The target was the Rho-binding antiterminator from Paraglaciecola.

Target sequence: MEVNKGIACDLYDYLEIACMYRYQIRLILKSGEVLLGVPKTTVIEDKKELLLLECGSNQRQKIATLNLKTMEVLTANAKFTRIEF

Starting binder sequence: QSPKDMLRERFRRLEALRGNVKSPENKASYSYIVEQVAKVDAMSDQEALELMKKVLALILALQ

Computed backbone of the complex, before any changes:
């Protein structure tokens, strides 16, 4: 796997797949914070890649993808279940 | 790695699968992507990110 300044290209693909299929996920951030929700899309702001996560009750958060540590997929029959960033 | 560099890398992977492009829907998607990638030097980072999403979707449909 090639090491890049941001998350690796293959790891980015898994994040986009989760958005495409609207998986229910649990994110563990490098800070230790745990978030539950459905990833909506990724965007670029100020040259940083952000994930838009919908956390139930109409709450949305923008999370820098460089801060992701673990993504666990809670949706049954998903193409993958756990990604370490 | 910039969004444009990531787009170019993913497009190369899609090109390797071009022989699997058979349905009218996939042919249209492939043709659109080829047309847009030809203009990659003029894209914004956001435009490249959005096209990358389409490229990945087609790669998944062809596998």
């Amino acid at each position: 796997m090639e090491v890049n300044k941001g998350i690796a290209c293959d790891l980015y693909d898994y994040l986009e797949i989760a958005c495409m299929y609207r998986y229910q996920i649990r994110l563990i951030l490098k800070s230790g914070e745990v978030l539950l929700g459905v990833p909506k899309t990724t965007v670029i702001e100020d040259k940083k890649e952000l994930l838009l996560l919908e956390c139930g009750s109409n709450q949305r958060q923008k999370i820098a993808t460089l801060n992701l540590k673990t993504m666990e997929v809670l949706t049954a029959n998903a193409k993958f279940t756990r990604i370490e960033f | 790695q910039s969004p444009k560099d990531m787009l170019r890398e993913r497009f190369r992977r899609l090109e390797a699968l071009r022989g699997n492009v058979k349905s009218p829907e996939n042919k249209a998607s492939y043709s659109y992507i080829v047309e847009q990638v030809a203009k990659v030097d003029a894209m914004s980072d956001q435009e490249a990110l959005e096209l990358m999403k389409k490229v990945l979707a087609l790669i998944l449909a062809l596998q």

All structures and effects on binding described here were predicted by a model, not measured in the laboratory.

The first variant carried R13Y+L60D. In the starting design, which was the initial reference, binder R13 in helix 1 formed a salt bridge with target D13, and binder L60 in helix 3 lay against target I17. The pair was predicted to be damaging. The model could not place the variant reliably, possibly because an ion pair was removed and a carboxylate was brought to a hydrophobic surface.

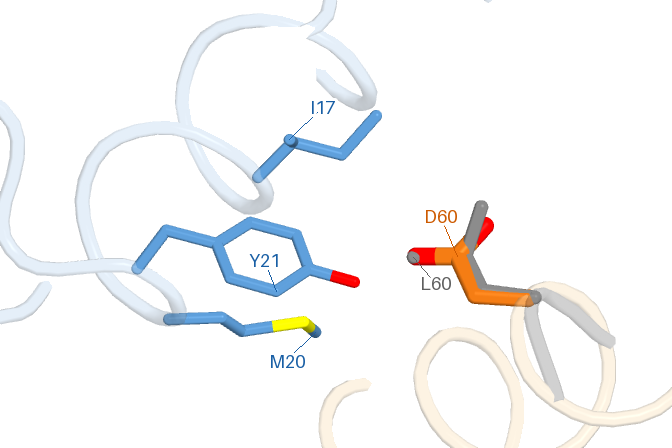
L60D overlaid on the reference pose near target I17, M20 and Y21, with the old side chain gray, the new one orange and target residues blue. In every panel, a dashed line is a polar contact in that particular model; the discussion ignores those that don't recur across predictions.

P3Y+K54I replaced a helix 1 proline that grazed target I44 and a helix 3 lysine with no lasting target contact. This variant was more likely to bind, by the model, and became the reference. Binder Y3 rested against target I44 and E49 and hydrogen-bonded to the latter, while binder L56 gained contact with target E16. Since I54 stayed off the target, the tyrosine's longer reach was the likelier cause, although it was not tested alone.

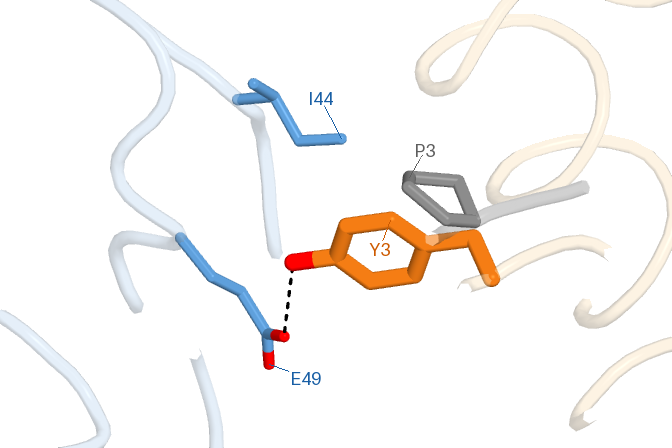
P3Y with target I44 and E49.

R13K+L56H altered the binder's salt bridge to target D13 and the helix 3 leucine lying against target E16 and M20. The substitutions were predicted to be severely damaging, and no dependable complex emerged. Lysine may not reproduce arginine's pairing geometry, and polar histidine may suit the methionine less well than leucine.

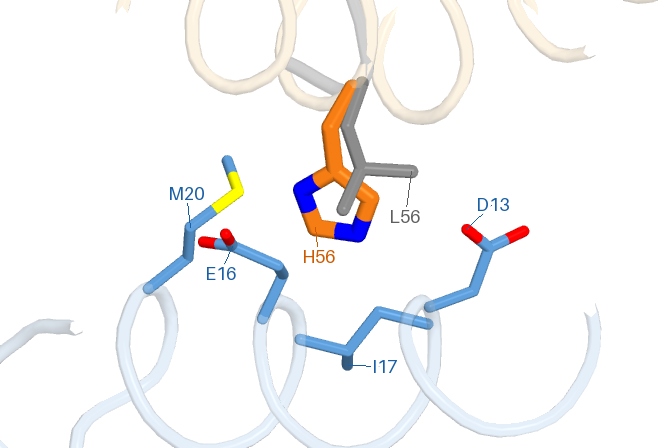
L56H overlaid on the reference pose near target D13, E16, I17 and M20.

In E50D+A57E, both original helix 3 residues were peripheral, E50 brushing target T42 and A57 brushing target M20. The model rated this variant less likely to bind. Binder D50 made no persistent contact, whereas E57 settled against target M20. Added negative charge near an already acidic target helix may have outweighed that contact.

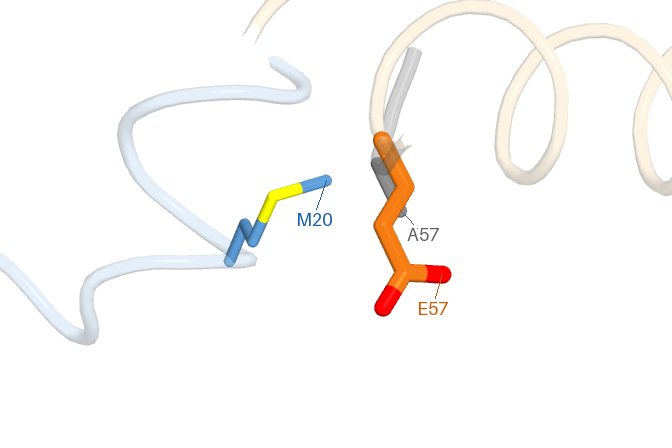
A57E with target M20.

L49F+K53M+A57N also changed helix 3. Binder L49 had nestled against target Y12, V43 and I44, and A57 had skimmed target M20. Binder K53 had contacted target E16 and hydrogen-bonded to T41 and the T42 backbone. The combination was predicted to be highly damaging, with the binder's position left uncertain. Methionine cannot replace lysine's hydrogen bonds, and phenylalanine may have been too bulky.

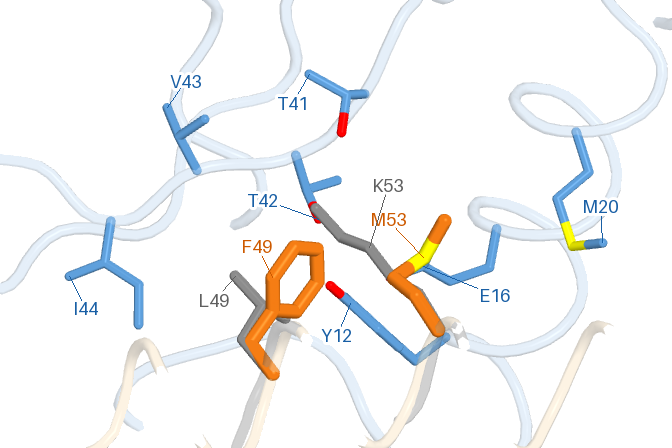
L49F and K53M overlaid on the reference pose near target Y12, E16, M20 and T41 to I44.

Q1I+L56R replaced the binder's N-terminal glutamine, which touched target C9, and the leucine beside target E16 and M20. By the model, the variant was much less likely to bind, and it lacked a reliable placement. Together with L56H, this suggested that position 56 needed a nonpolar side chain despite the nearby acids, though both tests included another substitution.

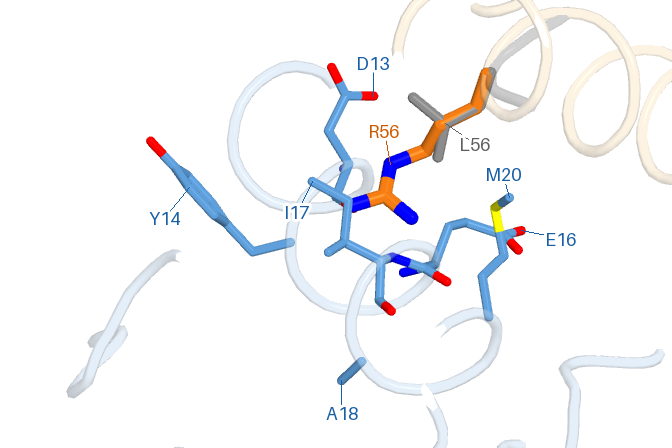
L56R overlaid on the reference pose near target D13, Y14, E16, I17, A18 and M20.

Q1N+E9H changed two binder residues that both contacted target C9. It was predicted to be damaging. H9 kept that contact, but N1 did not, and binder Y3 lost its hydrogen bond to target E49. The shorter amide may have anchored the N-terminus less well.

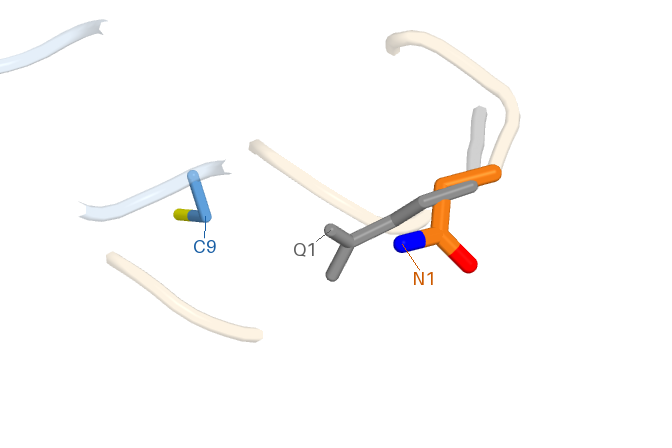
Q1N with target C9.

In D5E+M52R+A57K, binder D5 in helix 1 had no stable target contact, while M52 and A57 in helix 3 lightly touched target Y12 and M20, respectively. The set was predicted to be tolerated, with essentially no change, and was not retained. Binder R52 formed a salt bridge with target E16, K57 lay against target M20, and E5 remained free. These gains may have been offset by loss of the hydrogen bond from binder Y3 to target E49 and of the contact between binder M6 and target Y12.

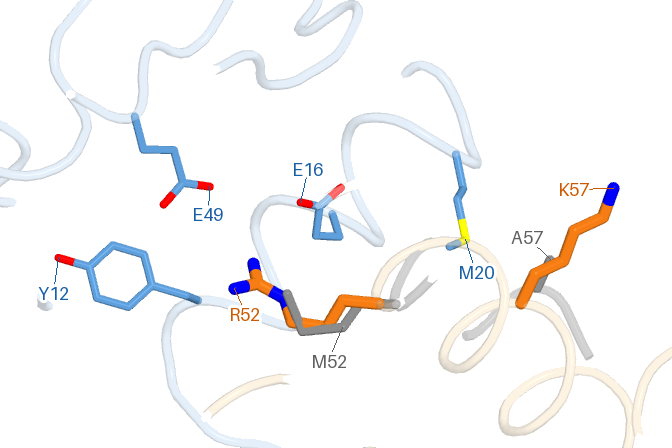
M52R and A57K with target Y12, E16, M20 and E49.

M6F+L49V+M52R spanned both helices. Binder M6 had rested on target C9 and Y12, L49 on target Y12, V43 and I44, and M52 at the edge of target Y12. The combination was predicted to be strongly advantageous and became the reference. F6 preserved the methionine's contacts, V49 touched only target I44, and R52 now bridged target E16 and E49. Binder Y3 switched its hydrogen bond to the backbone of target E49, and binder K53 gained one to target T42. Because M52R had brought no net gain in the preceding variant, its new neighbors probably mattered; the smaller valine may have made room for arginine to reach both glutamates.

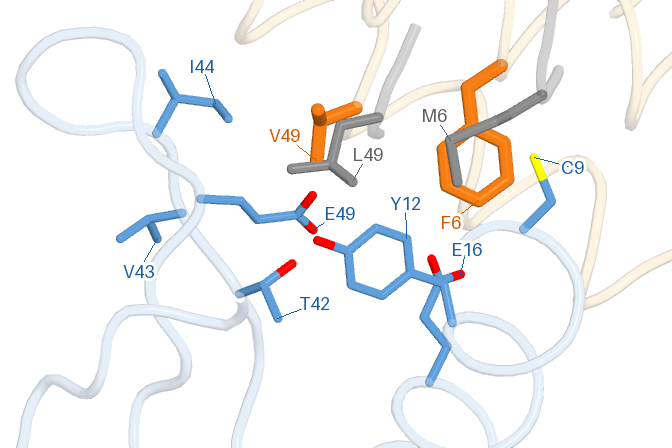
L49V and M6F with target C9, Y12, E16, T42, V43, I44 and E49.

D5E+A57K was then applied to this reference, in which binder D5 still lacked a consistent partner and A57 only grazed target M20. The variant was more likely to bind, by the model, and was carried forward. Binder E5 reached target M1, presumably through its extra length, while K57 remained in marginal contact with target M20. The lysine's charge may also have complemented the acidic target helix.

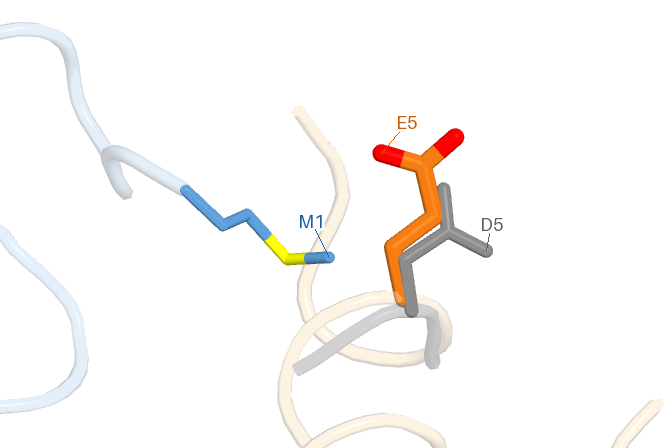
D5E with target M1.

Q1I+E5K replaced binder Q1, now lying against target M1 and E2, and binder E5, beside target M1. The model predicted the pair to be damaging. Binder I1 only brushed target K5, the binder's new lysine found no partner, and binder Y3 lost contact with target V3. A looser hold on the target's N-terminal loop was a plausible explanation.

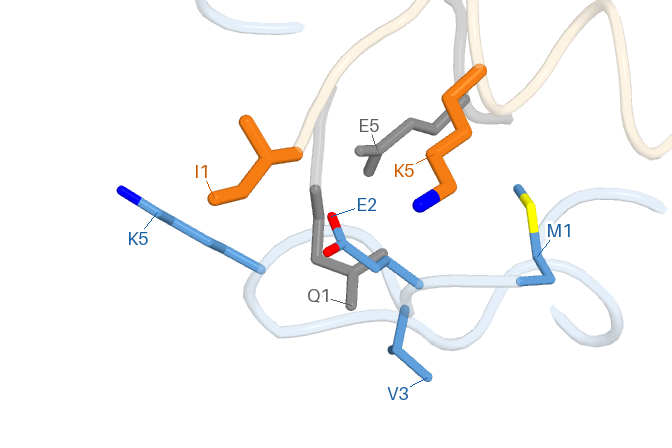
Q1I and E5K with target M1, E2, V3 and K5.

F6P+R52K changed the binder phenylalanine covering target V3, C9 and Y12, and the arginine that lay on target Y12 and paired with E16 and E49. This variant was far less likely to bind, by the model. The binder shifted, P6 made no lasting contact, and K52 bridged only target E16. Binder Y3 also lost target V3 and its hydrogen bonds to the K47 and E49 backbone. Proline probably left the hydrophobic patch uncovered and disturbed helix 1, while lysine lacked arginine's broad guanidinium group.

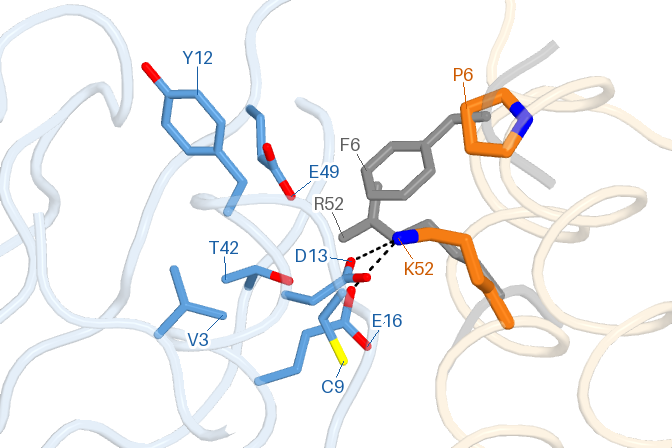
R52K and F6P with target V3, C9, Y12, D13, E16, T42 and E49.

Y3F+R13K made two conservative substitutions. Binder Y3 had contacted target V3, N4, I44 and E49, hydrogen-bonding to N4 and the backbone of K47 and E49, and binder R13 had paired with target D13. The predicted effect was severely damaging. In a displaced pose, F3 lay against target I44 and K47 to E49 without hydrogen bonds, and K13 merely skimmed target A8, C9, D10 and D13. Binder F6 lost target C9 and Y12, R52 lost target Y12, and binder E9 approached the like-charged target D10. The hydroxyl, the guanidinium or both had probably held the binder in register.

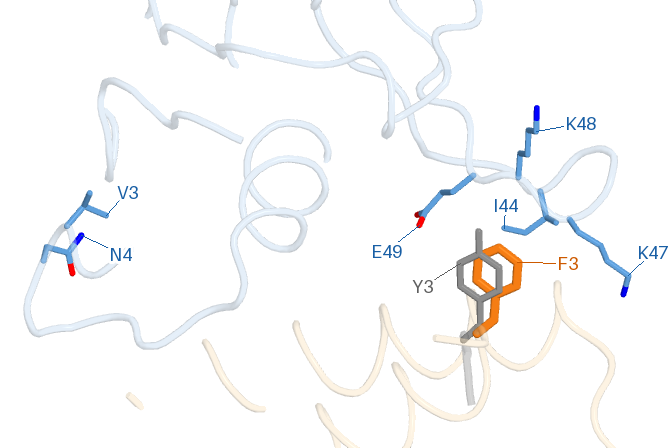
Y3F with target V3, N4, I44, K47, K48 and E49.

Q1S+V49L shortened the binder residue touching target M1 and E2 and restored leucine at the position facing target I44. The model judged binding much less likely. S1 lost its contacts, and binder Y3 lost target V3 and its backbone hydrogen bonds. L49 added contact with target V43, binder R10 and R13 gained salt bridges to target D10, and R10 hydrogen-bonded to the target C9 backbone, but these did not compensate. The larger residue at 49 may have upset the fit around the tyrosine, although Q1S could also have contributed.

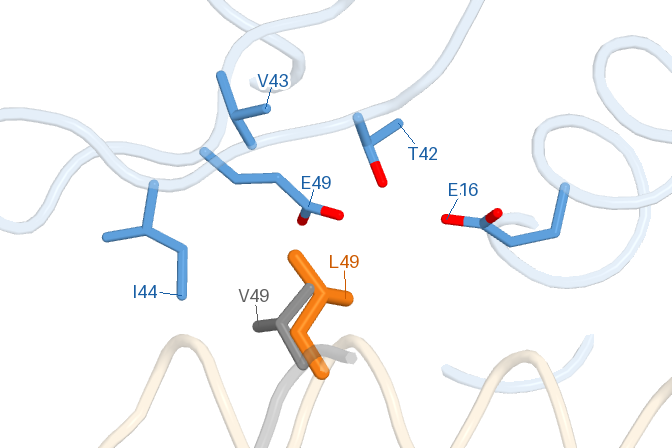
V49L with target E16, T42, V43, I44 and E49.

E5R+E50W replaced binder glutamates that lay against target M1 and just reached target T42, respectively. It was predicted to be highly damaging. Neither new side chain engaged the target consistently. Binder K53 gained packing against target T42 but lost its hydrogen bond to T41, and binder Y3 lost target V3 and its bond to the K47 backbone. As with E5K, a basic residue at position 5 seemed to loosen the hold on the target's N-terminal loop.

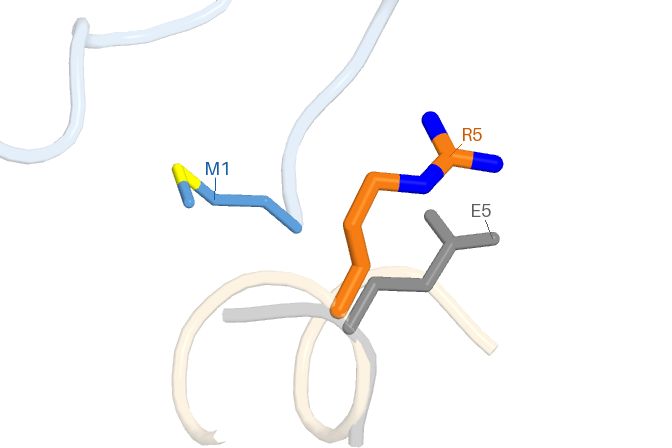
E5R with target M1.

R10A+R52E removed two binder arginines. R10 in helix 1 had formed salt bridges with target D13 and E16, and R52 had paired with target E16 and E49 while resting on Y12. By the model, the variant was far less likely to bind, and no credible arrangement was found. Alanine could not form the ion pairs, and glutamate at 52 would be expected to repel the target's carboxylates.

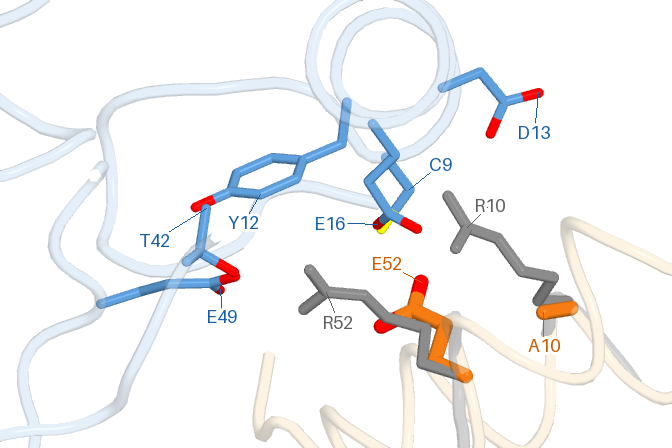
R52E and R10A overlaid on the reference pose near target C9, Y12, D13, E16, T42 and E49.

The best design overall carried P3Y+D5E+M6F+L49V+M52R+K54I+A57K. The model placed it confidently and rated it far more likely to bind than the starting design.

Final binder sequence: QSYKEFLRERFRRLEALRGNVKSPENKASYSYIVEQVAKVDAMSDQEAVELRKIVLKLILALQ

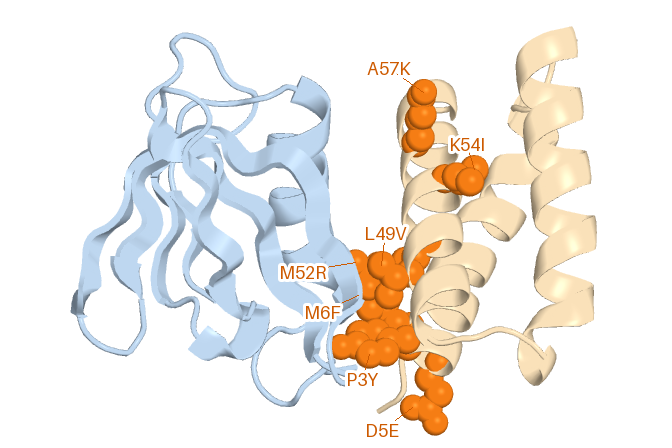
The final complex, with the target pale blue, the binder pale orange and side chains that differ from the start as orange spheres.

The predictions favored a binder with arginines at positions 10, 13 and 52 facing target D13, E16 and E49, and lysine at 53 hydrogen-bonding to target T41 and T42. Tyrosine at binder position 3 linked the target's N-terminal loop to its K47 and E49 backbone, with Q1 and E5 contacting the same loop and Q46 bonding to the target I44 backbone. The preferred nonpolar residues were phenylalanine at 6 against target V3, C9 and Y12, a compact valine at 49 against target I44, and leucines at 56 and 60 along target M20 and I17. The model disfavored variants with lysine in place of the interface arginines, polar or charged replacements for those leucines, larger residues at 49, proline at 6, basic residues at 5, or acidic residues at 52 and 57. Because every variant combined substitutions, these preferences for individual positions remained inferences.